A binder for the specialized sigma subunit of DNA-directed RNA polymerase from Bacillaceae faces a chemically mixed site. Aromatic and aliphatic side chains lie among lysines and glutamates, so it must cover nonpolar surface without stranding charges away from water. All structures and binding effects described here come from computation rather than measurement.

The target sequence is: MVNITKMNEKEIYEYFFEKVYKATFYILKNEELAKDATHDTFIKVFKNLGKINDHSKLSAWITTIATRTAIDIYNKNNRQSTRMFEEENYISTTNEFNDERDEIEYYLADLRPKYKQILILKYLDGLSEKEIANLLSLKLGTVKSRIYRAKQKIYRQYHSGGESKLEE

The starting design, an 81-residue minibinder, is: SLEMFEKAIDLIVDVGGHENAVEYVLRLIKKGDLNVDAAVRFVRIIRDAYREQGEPELFEGHKKILVKHASEELKEPIENV

A model of the two together, with the target as the first chain:
């Protein structure tokens, strides 16, 4: 296991780049905006690295910054646009014959950003509901409710309609 | 990365259902992008999910399908999961 607390800035950037880019892309669904959000995330990380006393939380902390940065960009762009650009651009790209489809992106695609953020923290960093609640300053019940609603929406949208009839 | 594929399988198990997770792993196996270590790790995630559900026999059936479509070097490692 890599000791994250002994990594220099270049090593931190290289180690976390893929996760940060993917986290921002799952929210923004736009390559150029995700690249911008990734850049902004690492600037914020390096400006604040000295404030992290518990090295075991570095990964979750970075992902929180990434998702918050992406959500801020998402909200700013929606205020400046009469139309949500993410759905048209992403759906067109995903439907091409590219067999490198990102399944996390596919399953998260239709969730609102606040639900995407919670699932990104849960699955990309393996965080408990309590840890997520602490990181986002939310009540535990709010986190549980968001996870439940997100799972229900995904299940209904991507599950075979006849599968569970036999189990009822 | 390998870690990102594992995270995707975990998410699908939880939100898309065990069968959709098996289908995803099957697609990865058919593409031929997996080395032995990756294939075993992905199939173990599926195994553990079905064990937690109390359906180890369903996993054994899915494993046979995964082995059938795997490249020759992956067949025995997957079978031994």
């Amino acid at each position: 296991m890599v000791n994250i607390t002994k990594m220099n800035e270049k090593e931190i950037y290289e180690y976390f780049f893929e996760k940060v880019y993917k986290a921002t892309f799952y929210i923004l669904k736009n390559e150029e905006l995700a690249k911008d959000a990734t850049h902004d995330t690492f600037i914020k990380v390096f400006k604040n690295l000295g404030k992290i006393n518990d090295h075991s939380k570095l990964s979750a902390w970075i992902t929180t910054i990434a998702t918050r940065t992406a959500i801020d960009i998402y909200n700013k762009n929606n205020r400046q646009s009469t139309r949500m650009f993410e759905e048209e651009n992403y759906i067109s790209t995903t439907n091409e014959f590219n067999d490198e489809r990102d399944e996390i992106e596919y399953y998260l695609a239709d969730l609102r950003p606040k639900y995407k953020q919670i699932l990104i923290l849960k699955y990309l960093d393996g965080l408990s509901e309590k840890e997520i609640a602490n990181l986002l300053s939310l009540k535990l019940g709010t986190v549980k409710s968001r996870i439940y609603r997100a799972k229900q929406k995904i299940y209904r949208q991507y599950h075979s309609g006849g599968e569970s009839k036999l189990e009822e | 990365s390998l870690e990102m594929f594992e995270k995707a399988i975990d998410l699908i198990v939880d939100v898309g259902g065990h069968e959709n997770a098996v289908e995803y792993v099957l697609r990865l196996i058919k593409k031929g992008d997996l080395n032995v270590d990756a294939a075993v790790r992905f199939v173990r995630i599926i195994r553990d999910a079905y064990r937690e559900q109390g359906e180890p026999e369903l996993f054994e059936g899915h494993k046979k399908i995964l082995v059938k479509h795997a490249s020759e070097e992956l067949k025995e490692p997957i079978e031994n999961v």

With isoleucine in place of Asn20, the binder is predicted to bind far less readily. In helix 2, the asparagine hydrogen-bonds to the backbone of target Tyr158, whereas the mutant has no reliable placement. Isoleucine cannot make that bond, and its branched shape may also fit poorly.

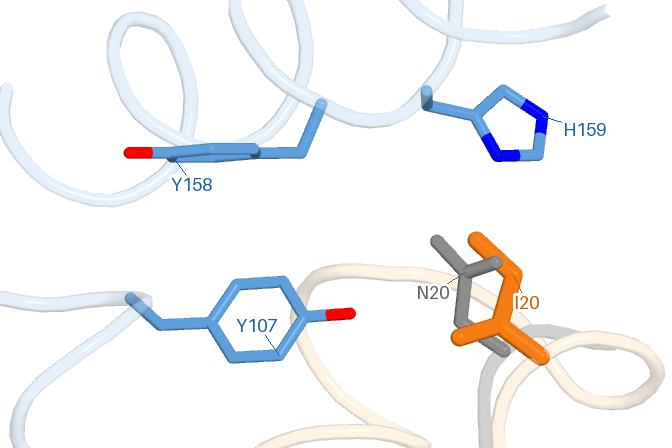
Isoleucine (orange) in place of Asn20 (gray), with target Tyr107, Tyr158 and His159 (blue). Here and below, any dashes link polar atoms that lie close in one sampled model; only those that persist from model to model count as bonds in the text.

Modelled binding falls steeply with methionine in place of Ala8. This helix 1 alanine rests against target Ile104, and the mutation leaves no dependable complex, suggesting too little room for a long side chain.

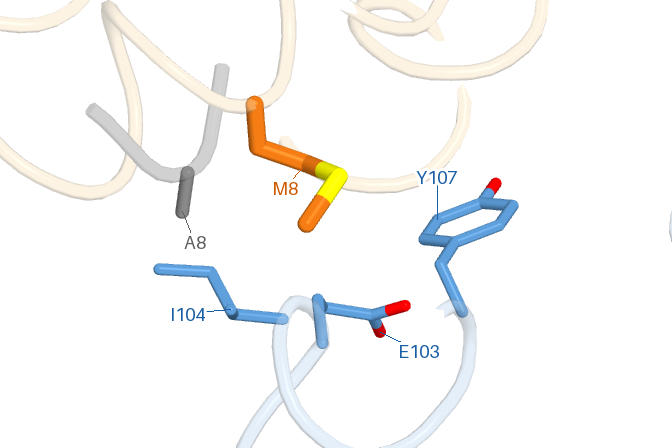
Methionine in place of Ala8, with target Glu103, Ile104 and Tyr107.

Leucine in place of Lys31 is predicted to hinder binding. The helix 2 lysine touches target Asp99 and hydrogen-bonds to its backbone; leucine finds no lasting partner, and binder Asn20 also loses its hydrogen bond. A purely aliphatic group may suit this acidic loop poorly.

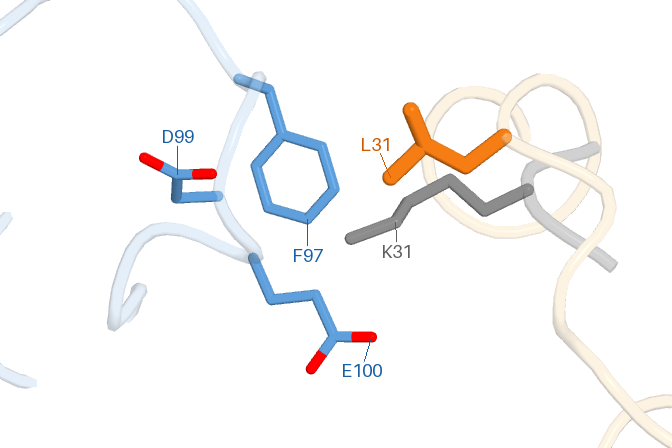
Leucine in place of Lys31, with target Phe97, Asp99 and Glu100.

Asparagine in place of Asp10 strengthens the computed interaction, and this candidate becomes the current lead. Either residue merely grazes target Tyr123 from helix 1, while binder Ile12 and Lys31 lose contact with target Glu103 and Asp99, respectively. The contacts do not explain the gain.

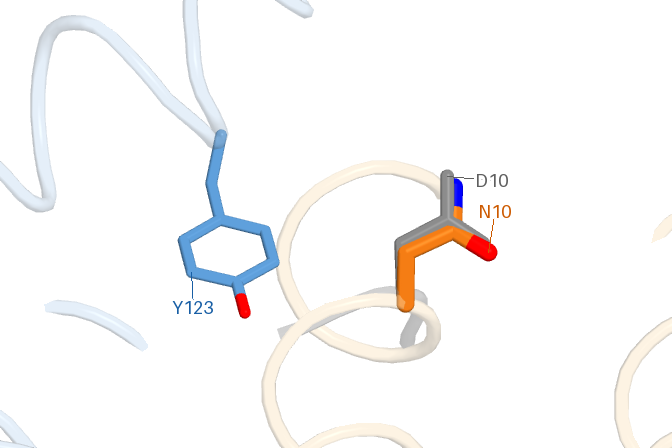
Asparagine in place of Asp10, with target Tyr123.

Given glycine in place of Ile12, the binder is expected to bind less readily than the current lead. The helix 1 isoleucine lies against target Tyr107, which glycine scarcely reaches. New contacts elsewhere apparently fail to compensate, and glycine may also loosen the helix.

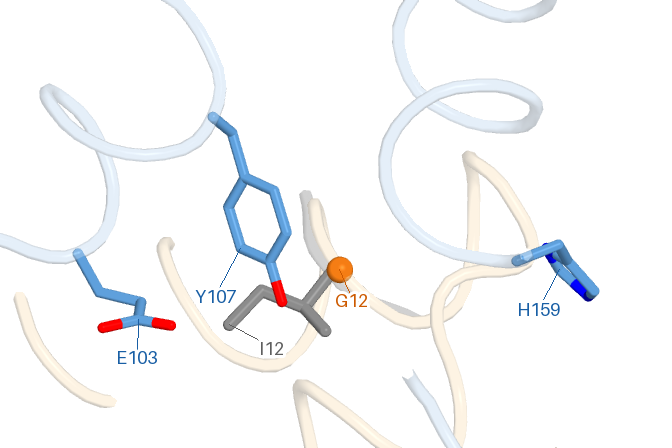
Glycine in place of Ile12, with target Glu103, Tyr107 and His159.

Predicted binding hardly moves with isoleucine in place of Lys7 and valine in place of Leu26. In helix 1, lysine touches target Leu124 and hydrogen-bonds to its backbone; isoleucine meets target Tyr26, Leu108, Leu119, Ile120 and Leu124. Position 26, in helix 2, engages nothing consistently either way. The binder shifts, separating its Ile12 from target Tyr107 and its Tyr24 from target Glu103, so gains and losses may cancel. Neither mutation is kept.

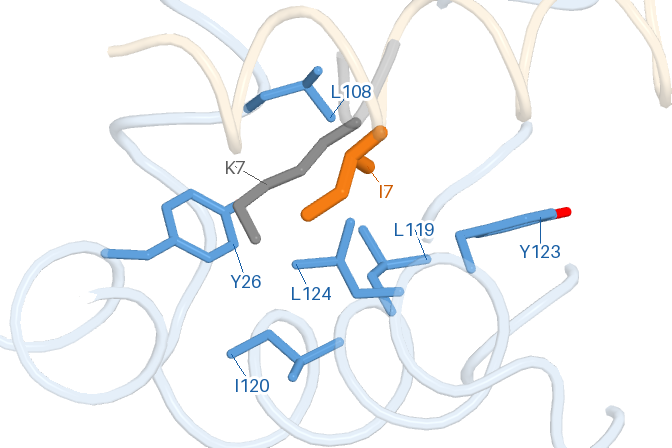
Isoleucine in place of Lys7, with the old binder overlaid on the new pose beside target Tyr26, Leu108, Leu119, Ile120 and Leu124.

Together, leucine in place of Val15 and lysine in place of Gly61 are predicted to help binding, and both enter the current lead. The helix 1 leucine keeps valine's contacts with target Lys151 and Ile154 and adds Leu119 and Tyr123, although binder Asp14 loses a salt bridge to target Lys151. Position 61, in helix 4, has no stable partner before or after. Fuller nonpolar packing is a plausible cause, but the two contributions cannot be separated.

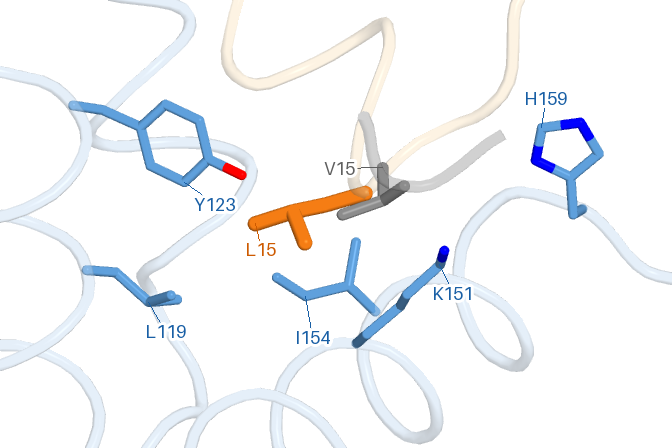
Leucine in place of Val15, with target Leu119, Tyr123, Lys151 and Ile154.

Asparagine in place of Met4 weakens the modelled interaction. Methionine reaches from helix 1 to target Lys22 and Leu124, while asparagine holds neither, probably because it is too short and polar to cover their hydrocarbon portions.

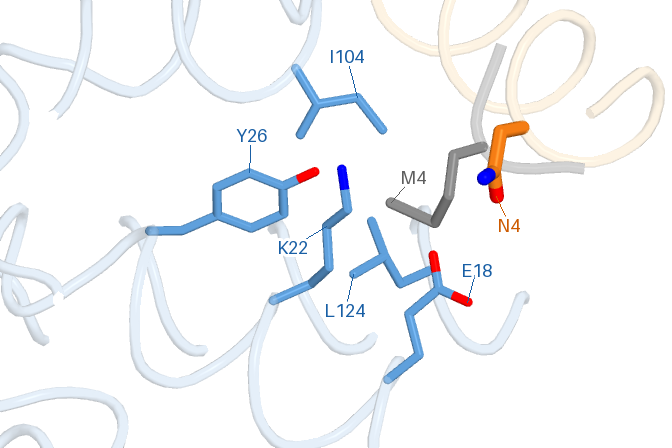
Asparagine in place of Met4, with target Glu18, Lys22 and Leu124.

With tyrosine in place of Lys31, the binder is predicted to bind much as before. The lysine has no persistent contact in the current lead, and tyrosine settles against target Phe97. That aromatic pairing seems to add little, and lysine stays.

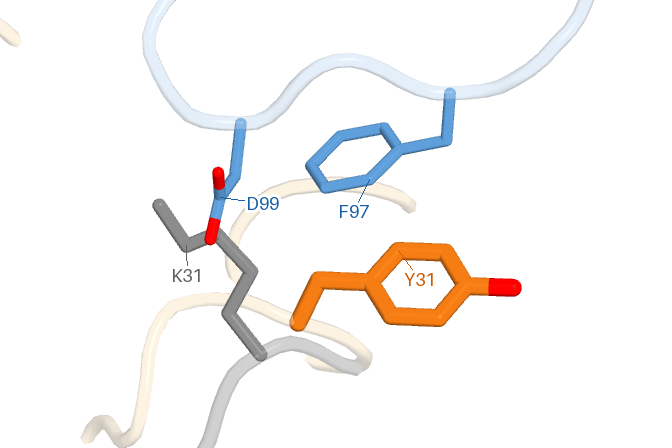
Tyrosine in place of Lys31, with target Phe97 and Asp99.

Computed binding drops sharply with asparagine in place of Tyr24. The helix 2 tyrosine leans on target Glu103, and the mutant cannot be positioned with confidence. A small amide presumably cannot replace the ring's broad surface.

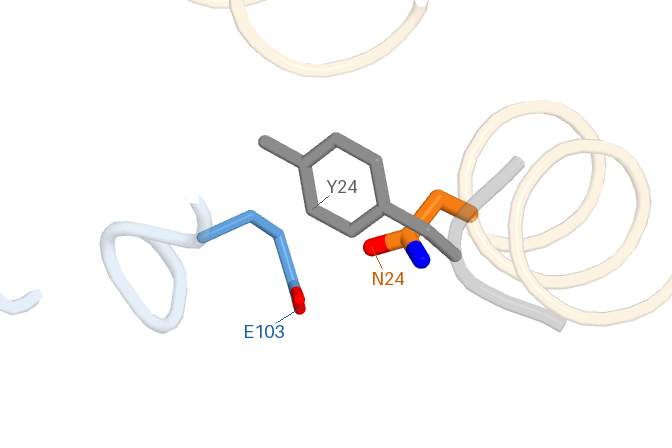
Asparagine in place of Tyr24, with target Glu103.

Arginine in place of Lys31 is essentially neutral for predicted binding and is not retained. Where lysine has no steady partner, arginine only brushes target Glu100, consistent with a charge-preserving exchange at the interface's edge.

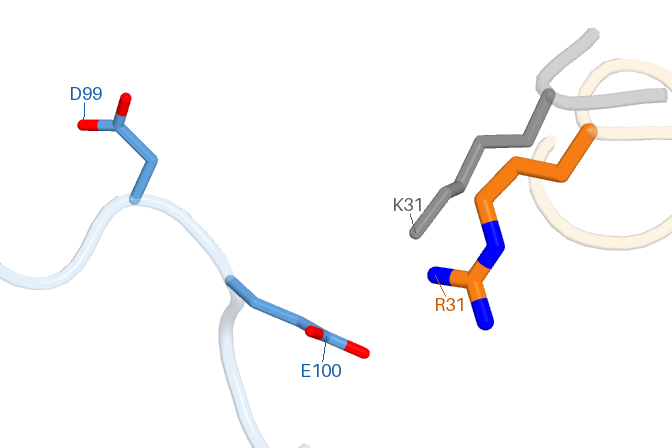
Arginine in place of Lys31, with target Asp99 and Glu100.

Leucine in place of Gly17 strengthens the predicted interaction and joins the current lead. Glycine, in the loop after helix 1, only skims target His159, whereas leucine nestles against target Tyr107, Tyr155, Tyr158 and His159. Binder Asn20 also gains a hydrogen bond to target Tyr107. Covering this aromatic cluster probably outweighs the packing lost along helix 1.

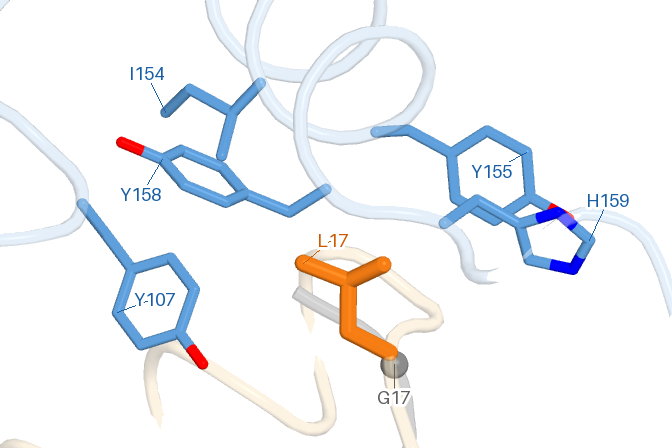
Leucine in place of Gly17, with target Tyr107, Tyr155, Tyr158 and His159.

Carrying glycine in place of Asn20, the binder is expected to bind about as readily, and asparagine stays. The hydrogen bond to target Tyr107 disappears, while binder Ser1 and Met4 gain contacts. The bond appears dispensable here, so isoleucine's earlier penalty may reflect shape, although that candidate has a different background.

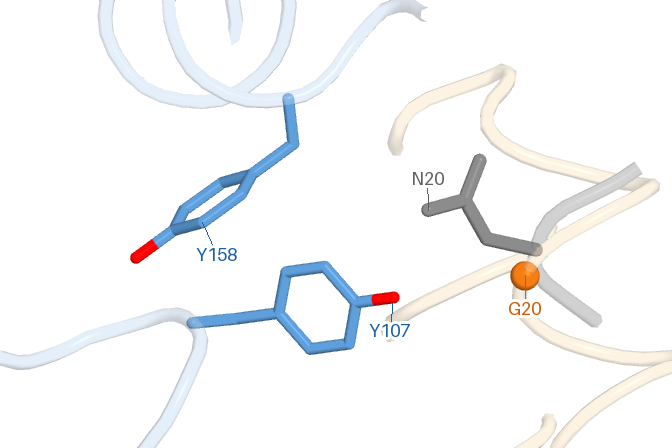
Glycine in place of Asn20, with target Tyr107 and Tyr158.

Modelled binding stays roughly level with lysine in place of Arg27, which is not adopted. The helix 2 arginine forms a salt bridge with target Glu103 but also approaches the positive target Arg101. Lysine engages neither, so an attraction and a repulsion may vanish together.

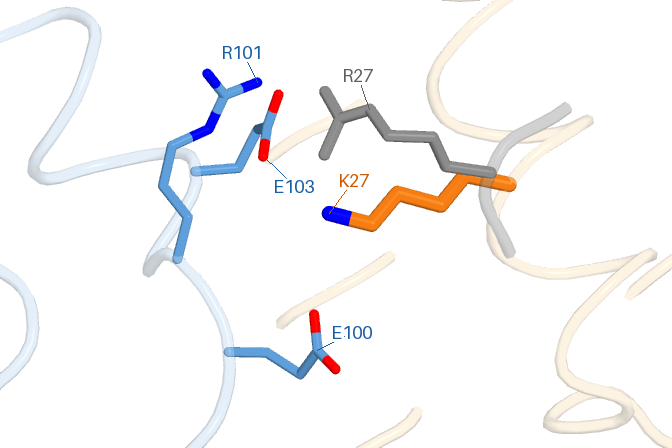
Lysine in place of Arg27, with target Glu100, Arg101 and Glu103.

Tyrosine in place of Ile12 is predicted to hinder binding severely. Isoleucine's contact with target Tyr107 gives way to a complex of uncertain geometry. Since glycine also fares worse, the position seems to need a medium-sized side chain that reaches the target without crowding it.

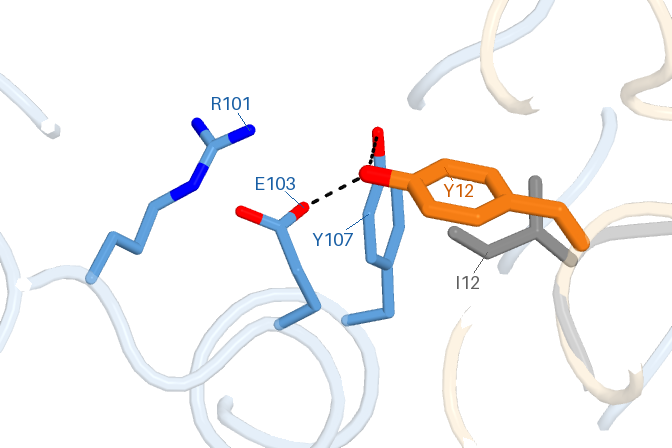
Tyrosine in place of Ile12, with target Arg101, Glu103 and Tyr107.

Arginine in place of Tyr24 greatly weakens the computed interaction. Arginine keeps tyrosine's contact with target Glu103, adds a salt bridge to it and touches target Phe97. However, binder Arg27 loses its own bridge to that glutamate, and binder Leu11 leaves target Ile104. Taken with the asparagine result, this suggests that the ring provides a fit that charge pairing cannot replace.

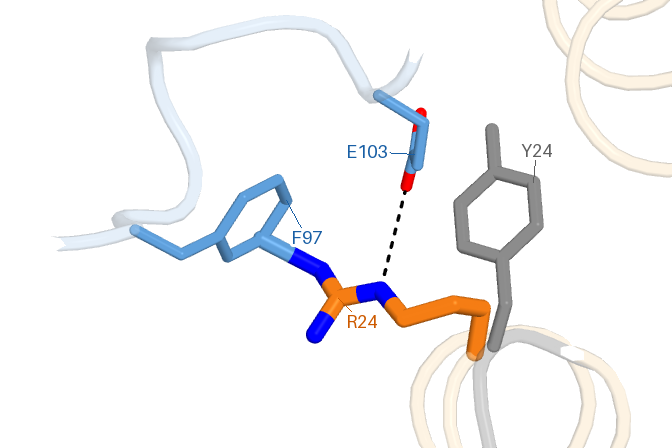
Arginine in place of Tyr24, with target Phe97 and Glu103.

The best design overall carries Asn10, Leu15, Leu17 and Lys61. It is predicted to bind far better than the starting design, through a confidently modelled interface.

Its sequence is: SLEMFEKAINLIVDLGLHENAVEYVLRLIKKGDLNVDAAVRFVRIIRDAYREQGEPELFEKHKKILVKHASEELKEPIENV

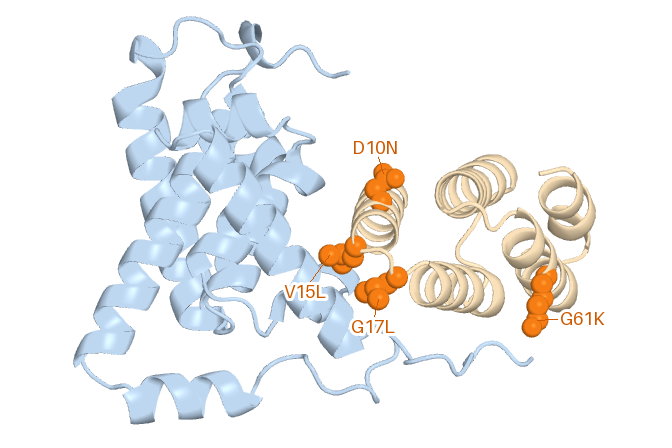
The final complex, with the target pale blue, the binder pale orange and side chains differing from the start as orange spheres.

The predictions favor a closely fitted nonpolar face on binder helix 1: a long side chain at position 4, a small one at 8 against target Ile104, and a medium aliphatic one at 12 against target Tyr107. Binder Leu11 and Asp14 meet target Tyr123, though neither is varied. Leucine is favored at 17, against the target's aromatic cluster, and at 15, near target Ile154, with the caveat that it is assessed only alongside Lys61. Asparagine is preferred to aspartate at 10, for unclear reasons.

On helix 2, the predictions favor tyrosine at 24 against target Glu103, while positions 20, 27 and 31 tolerate some exchanges. They argue against bulky side chains at 8 and 12, glycine at 12, asparagine at 4 or 24, isoleucine at 20, leucine at 31, and trading the ring at 24 for a salt bridge.